Nanobody substitutions against a bacterial cupin domain protein

The nanobody covered a patch of strands and neighbouring loops on a bacterial cupin domain-containing protein, a surface with both nonpolar and charged side chains. Every structure and binding outcome here was computed, and none was measured.

Target sequence: MKNQEVKKKGRRKASRTIQIDNENVRVTSWLFEPNTETGWHKHVYNYIVVPQSEGTLSIENKETKVLHHLKMGKSYYRELGVEHNVINKNDYSFSFIEIELK

Starting nanobody: QVQLVESGGGSVQAGGSLRLSCAASGNLSRYLLMGWFRQGPGKEREGVASIFIFDGDEYYTDSVKGRFTISQDNAKNTIYLQMNSLKPEDTAMYFCAGLLKNFPEFKIGSDFPYWGRGTQVTVSS

This is the structural model for those sequences.
Amino acid sequence: MKNQEVKKKGRRKASRTIQIDNENVRVTSWLFEPNTETGWHKHVYNYIVVPQSEGTLSIENKETKVLHHLKMGKSYYRELGVEHNVINKNDYSFSFIEIELK
Amino acid sequence: QVQLVESGGGSVQAGGSLRLSCAASGNLSRYLLMGWFRQGPGKEREGVASIFIFDGDEYYTDSVKGRFTISQDNAKNTIYLQMNSLKPEDTAMYFCAGLLKNFPEFKIGSDFPYWGRGTQVTVSS
């Protein structure tokens, strides 16, 4: 009873796959089934996000929760230090590539 | 072309119950989040309850928790607010509000982009 035993009060985690990890960059593929999350985390590198689908993510930090609609291929950049949880609020799978710059 | 039409308001004695309905134009699935707000006499508008349409996650303001229940009927493209154990301080104009999928950016706690005209609820002691 995998999900029921783990999910009494928690949200399921999105899938992550590291594609590249060398001295310069780490490239991670994130796949979010509906209502899955990254979990709370802090970015220790500057990074780029490249959405691989269109949809809305809930992005929660210590002060706010914001619903962002991301468009396929419209990349964005963030500086290290961002601390948040990201949740797929679509009724379909959402994915993005995360490129961390070491 | 978003239309939200509330109904079910009225007068009731303290301790009584009412159910509000909000009929939404188009399929309910076009909304990411819907909710109920209220404004009492001489007061600022406040959030009451909201629901994410896809997964059914429900949120309530503390003053109504345990007494009010938000719900949805996708076949009727309607959300509801079941109000039990009503108190005189629940007297207000109640508004339905909605957030469409694909809205570029929405901070939770902000005013919704679409509103109904409201339905009056009056609770007498």

Numbering ran sequentially along each chain, not by an antibody scheme. At the start, the binder's CDR3 lay along target residues T64 to H69, while CDR1 and CDR2 gathered around target K89. All substitutions were in the binder.

Variant 1. F103V+E105P altered CDR3, where F103 grazed target H69 and E105 rested against target V66 and H68. Predicted binding was greatly weakened. No reliable pose emerged. Losing the aromatic ring or constraining the backbone with proline could each have distorted the loop.

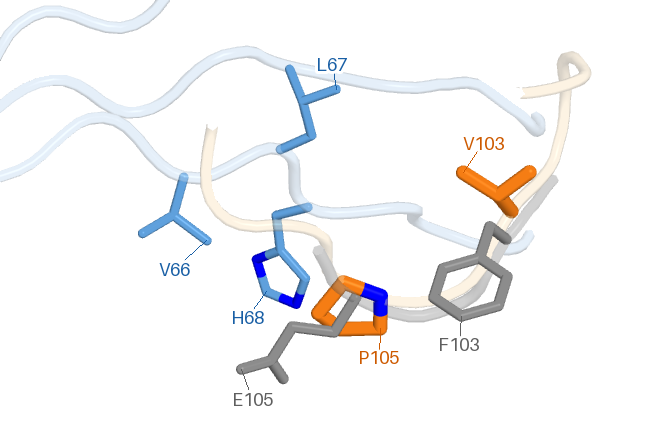
E105P and F103V beside target V66, L67 and H68, with old side chains gray, new ones orange and target residues blue. In every panel, a dashed line is a polar contact in that particular model; the text follows the consensus of the predictions, so the two can differ.

Variant 2. F106L replaced a CDR3 ring that lay against target L67, at a position also paired with L67 by a backbone hydrogen bond. The predicted advantage went heavily to the starting design. The variant could not be placed with confidence, suggesting that leucine, though nonpolar, did not reproduce the ring's fit.

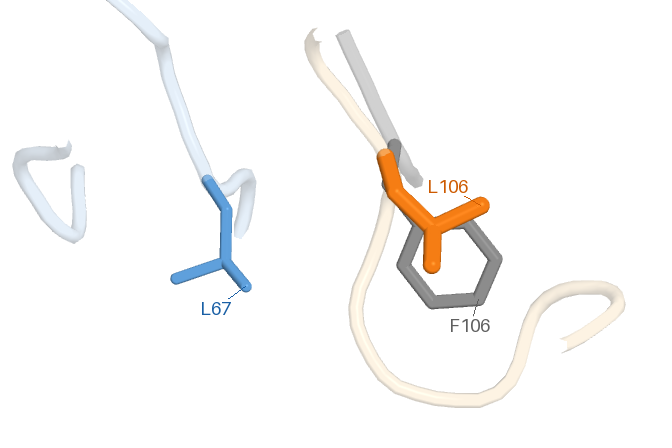
F106L beside target L67.

Variant 3. F103L changed only the residue that grazed target H69. The modelled interaction suffered badly, leaving no dependable pose. So faint a contact did not explain the loss; the ring may instead have supported the shape of CDR3.

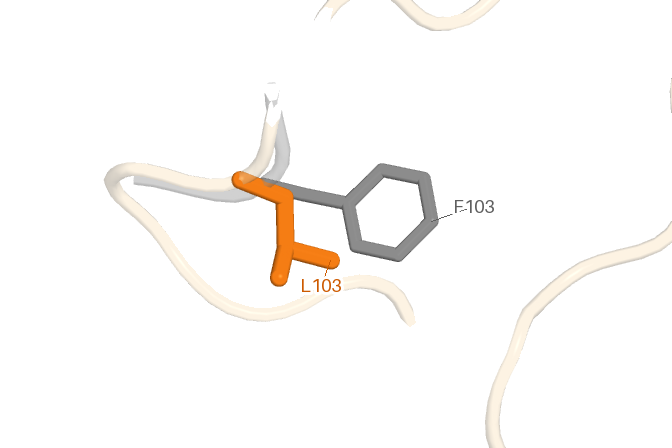
F103L, with no target residue close enough to be drawn.

Variant 4. E105R reversed the charge of the side chain lying against target V66 and H68. The predicted interaction was strengthened, and this became the best design so far. R105 kept the same neighbours, and binder Y59 gained a hydrogen bond to target K65. Arginine's long stem may have suited the surface, but no new salt bridge explained the gain.

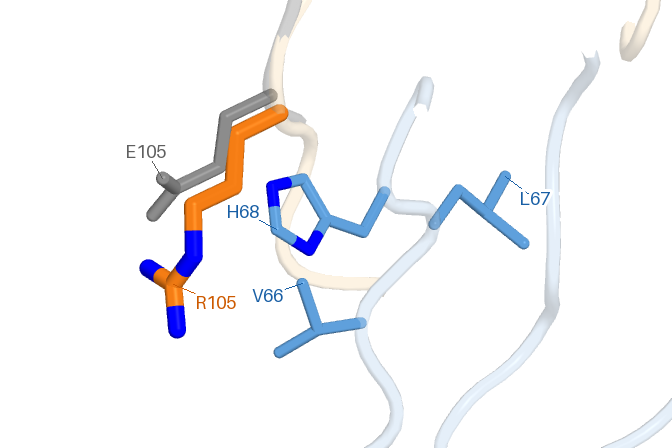
E105R beside target V66, L67 and H68.

Variant 5. P104V+S110P moved a proline within CDR3. P104 made a backbone hydrogen bond with target H69, while S110 had no lasting target contact. The pair yielded a far looser predicted binder, with no trustworthy pose. Either substitution could have altered the loop's backbone preferences.

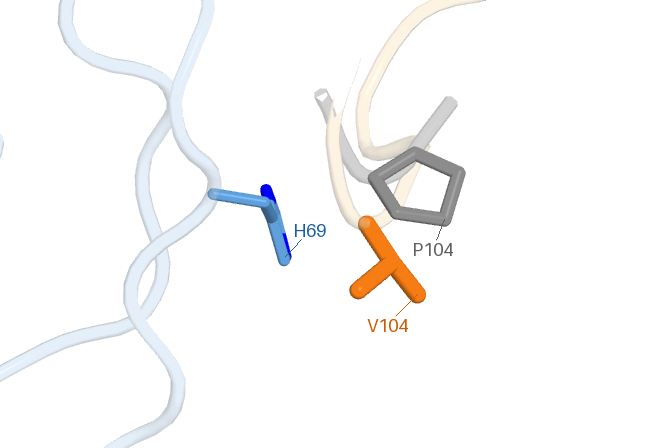
P104V beside target H69.

Variant 6. F52I+K101R changed a CDR2 ring that rested on target L67 and K89, and a CDR3 lysine with backbone hydrogen bonds to target T56 and H69. Predicted binding fell sharply. I52 only brushed its neighbours. R101 kept the T56 bond and formed a salt bridge with target D91, but lost the H69 bond. Binder F54 gained contact with target N35, while Y59 lost its bond to target K65. Poorer packing at position 52 was a plausible cause.

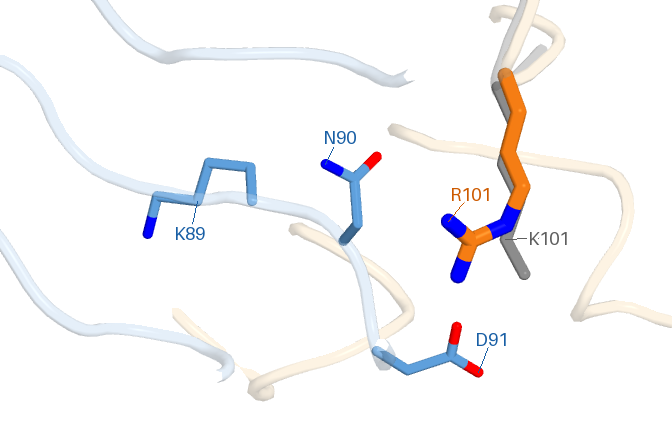
K101R beside target K89, N90 and D91.

Variant 7. E58F+Y59N changed CDR2, where E58 skimmed target V6 and Y59 hydrogen-bonded to target K65. The predicted advantage went to the variant, and both substitutions were carried forward with E105R. Neither new residue held a steady target contact. Binder D55 also lost its packing against target N35, and D57 its salt bridge with target R11. The contacts did not account for the gain, and neither substitution could be credited alone.

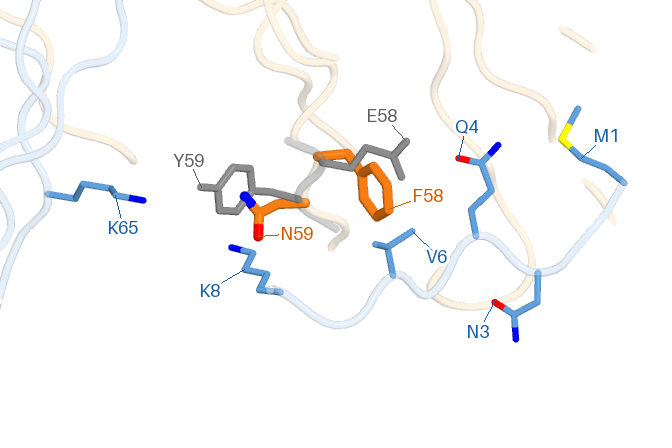
Y59N and E58F with target M1, N3, Q4, V6, K8 and K65.

Variant 8. N102W+F103R replaced adjacent CDR3 residues that each lightly touched target H69. The modelled interaction suffered severely, and no convincing pose remained. Removal of the ring at 103 may have been enough, as in variant 3, so the effect of W102 was unresolved.

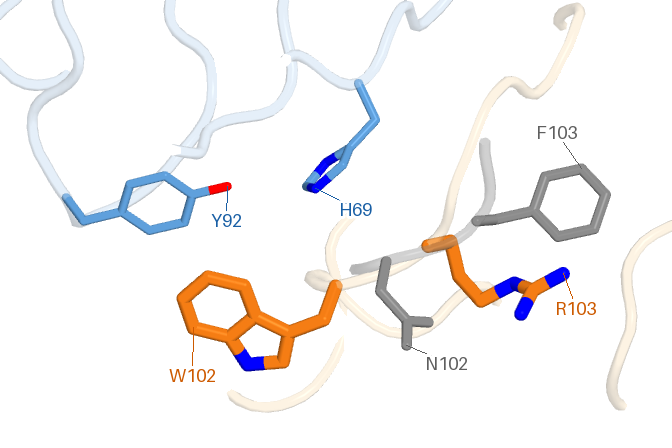
N102W and F103R beside target H69 and Y92.

Variant 9. F54Y added a hydroxyl to a CDR2 ring that lay against target P34, K89, N90 and D91. The predicted interaction was weakened. Y54 lost K89, binder K101 lost its bond to target H69, and K107 left target V66. Binder D55 and D57 gained salt bridges with target R11, and F58 reached target E5, but these did not compensate. The hydroxyl may have shifted the binder's seating.

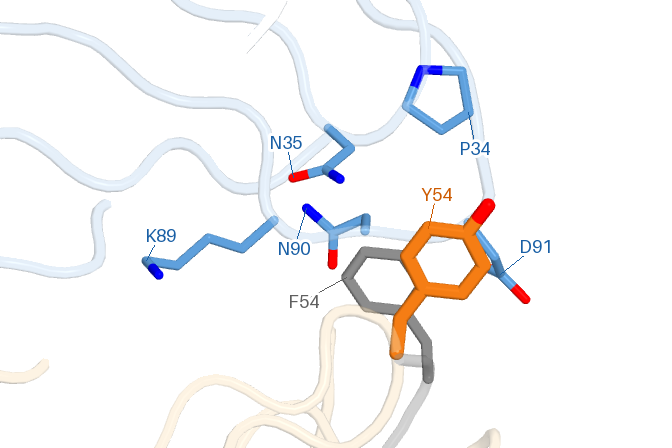
F54Y among target P34, N35, K89, N90 and D91.

Variant 10. F52Q+F58S made two aromatic positions polar. F52 rested on target L67 and K89, whereas F58 had no consistent partner. The result was a much looser predicted binder, in a different pose. Binder Q52 now hydrogen-bonded to the target's Q19, S29 and Q52 and lay against its Q52 and I97, while S58 grazed target Q52. Losing the ring at 52 probably helped dislodge the original arrangement.

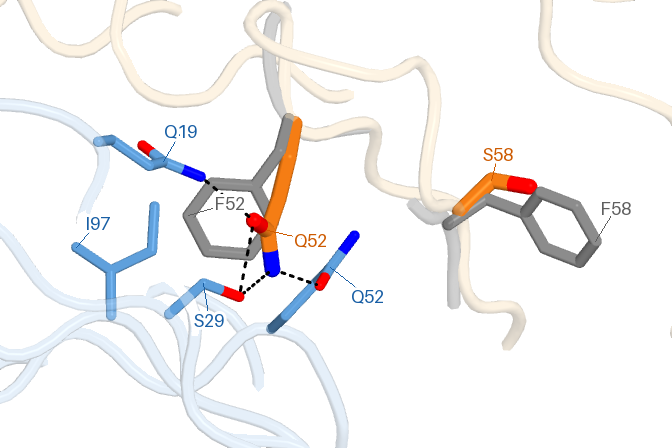
F52Q and F58S with target Q19, S29, Q52 and I97, with the old binder laid onto the new pose.

Variant 11. D57N neutralised the CDR2 aspartate that formed a salt bridge with target K89. Predicted binding was greatly weakened, and the pose became uncertain. Because asparagine is nearly the same size, the negative charge appeared to be what mattered.

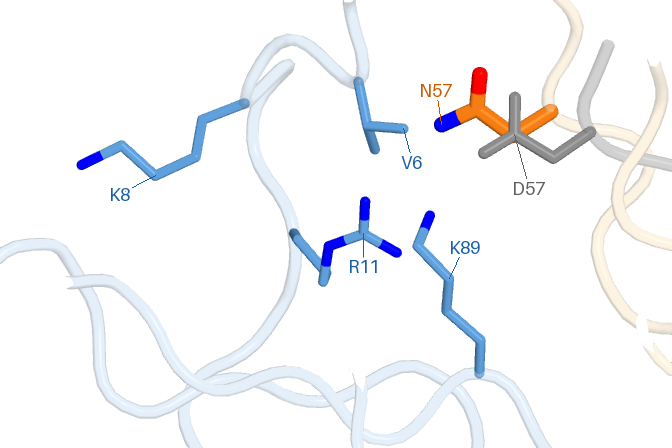
D57N with target V6, K8, R11 and K89.

Variant 12. L32H+F54Y changed the CDR1 leucine lying against target T56 and L67, along with the ring against target P34, K89, N90 and D91. The prediction strongly favored the best design so far. H32 kept its neighbours, reached K89 and hydrogen-bonded to N90. Y54 again lost K89, and binder K101 its bond to target H69. The drop exceeded that of F54Y alone, suggesting that polar histidine suited the spot beside L67 poorly despite its added contacts.

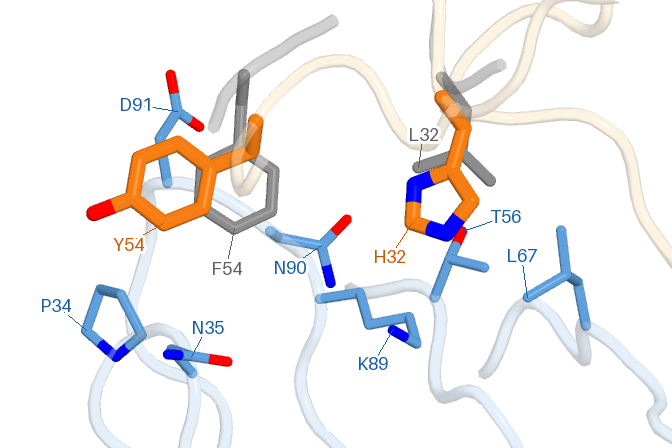
F54Y and L32H among target P34, N35, T56, L67, K89, N90 and D91.

Variant 13. F52M+F103Y changed the ring on target L67 and K89 and the ring grazing target H69. The modelled interaction suffered. M52 retained K89 but lost L67, Y103 still skimmed H69, and binder K107 left target V66. Methionine seemed an incomplete substitute for the ring, while the surviving pose was consistent with an aromatic residue at 103 supporting the loop.

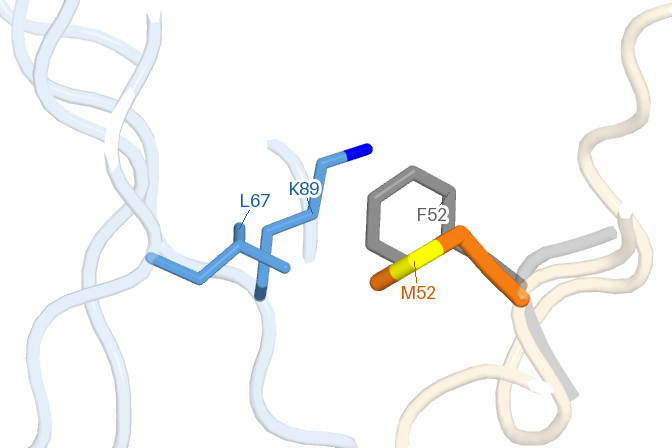
F52M beside target L67 and K89.

Variant 14. D55T+K101R altered both CDR2 and CDR3. D55 had a hydrogen bond to target N35 and a salt bridge with target K89; K101 had backbone hydrogen bonds to target T56 and H69 and a salt bridge with target D91. The predicted interaction was strengthened, and both substitutions were kept. T55 nestled against N35 and K89. R101 gave up the H69 bond but retained T56 and D91 and lay against target Y92. Binder D57 regained target R11, and N102 settled against H69. Added packing may have outweighed the lost polar bonds, though the substitutions' shares were unknown. The result also pointed to F52I as the likelier liability in variant 6.

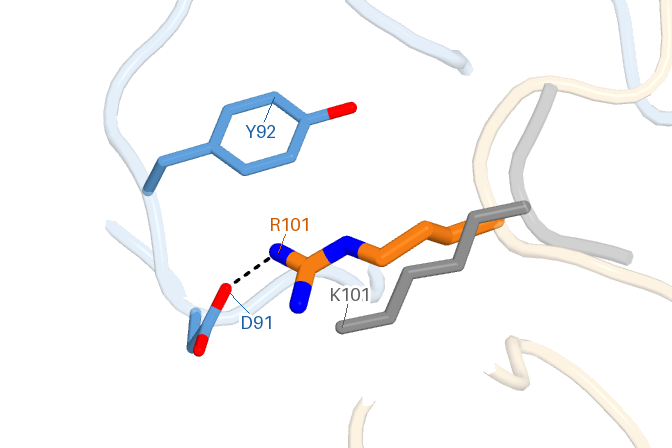
K101R beside target D91 and Y92.

Variant 15. F52L+F106W changed two rings that met target L67, with F52 also touching target K89 and F106 pairing with the L67 backbone. This yielded a far looser predicted binder that lacked a credible pose. Leucine may have been too small or tryptophan too bulky.

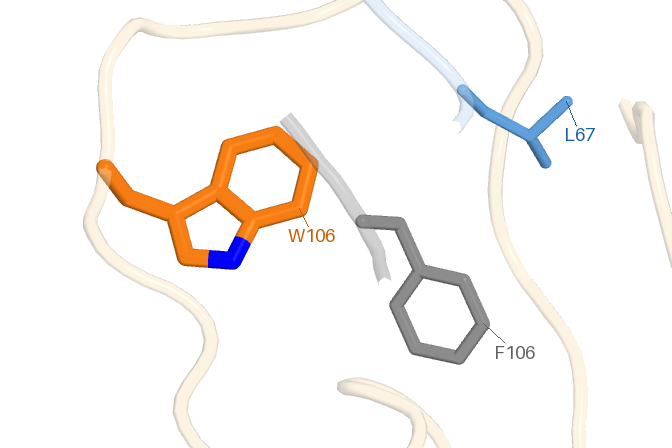
F106W beside target L67, with the variant laid onto the earlier design's pose.

Variant 16. F52D+F103L replaced the ring against target L67 and K89 and the one brushing target H69. Predicted binding dropped steeply, with no reliable placement. Aspartate was probably a poor neighbour for nonpolar L67, but F103L alone had already disrupted an earlier design.

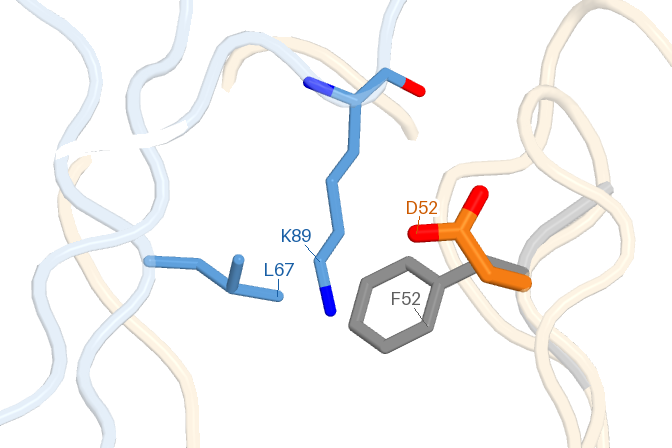
F52D beside target L67 and K89, with the variant laid onto the earlier design's pose.

Variant 17. P104D replaced the proline whose backbone hydrogen-bonded to target H69. The predicted advantage stayed with the best design so far. D104 kept that bond, so the contacts did not explain the decline. Proline's rigidity may have held the loop ready to pair with the target.

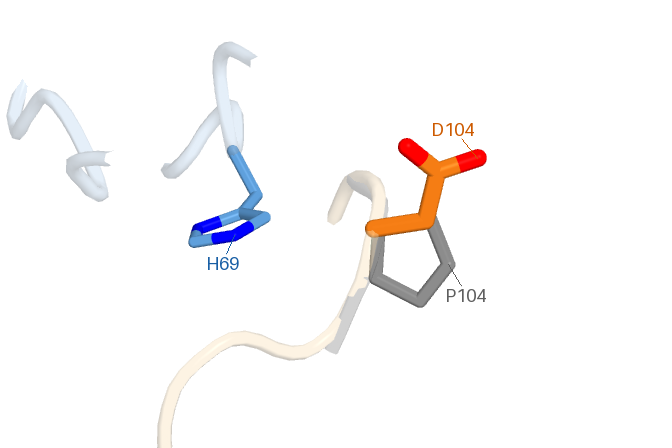
P104D beside target H69.

The best design overall was variant 14, carrying D55T+E58F+Y59N+K101R+E105R. It had a confidently modelled interface and was predicted to bind far better than the start.

Final nanobody: QVQLVESGGGSVQAGGSLRLSCAASGNLSRYLLMGWFRQGPGKEREGVASIFIFTGDFNYTDSVKGRFTISQDNAKNTIYLQMNSLKPEDTAMYFCAGLLRNFPRFKIGSDFPYWGRGTQVTVSS

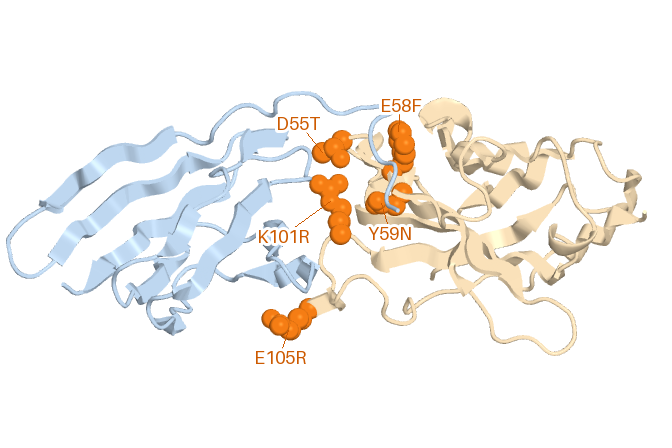
The final complex, with the target pale blue, the binder pale orange and side chains that differ from the start as orange spheres.

The predictions favored a CDR3 that paired its backbone with the target strand, joining binder P104, F106 and I108 to target H69, L67 and K65, respectively. Around target L67 and K89 they favored nonpolar packing from binder L32, F52 and F106, with a negative charge at 57 to meet K89. They also preferred phenylalanine at 54 beside target N90 and D91, arginine over glutamate at 105 against target V66, and, as a pair, T55 against target N35 with R101 reaching target D91 and Y92.

The changes to avoid were neutralising D57, adding a hydroxyl at 54, placing histidine at 32, and replacing P104 or F106. Every variant lacking F52 also fared worse, though each carried another substitution. Position 103 appeared to need an aromatic ring despite its faint contact, and extra hydrogen bonds or salt bridges did not by themselves improve predicted binding.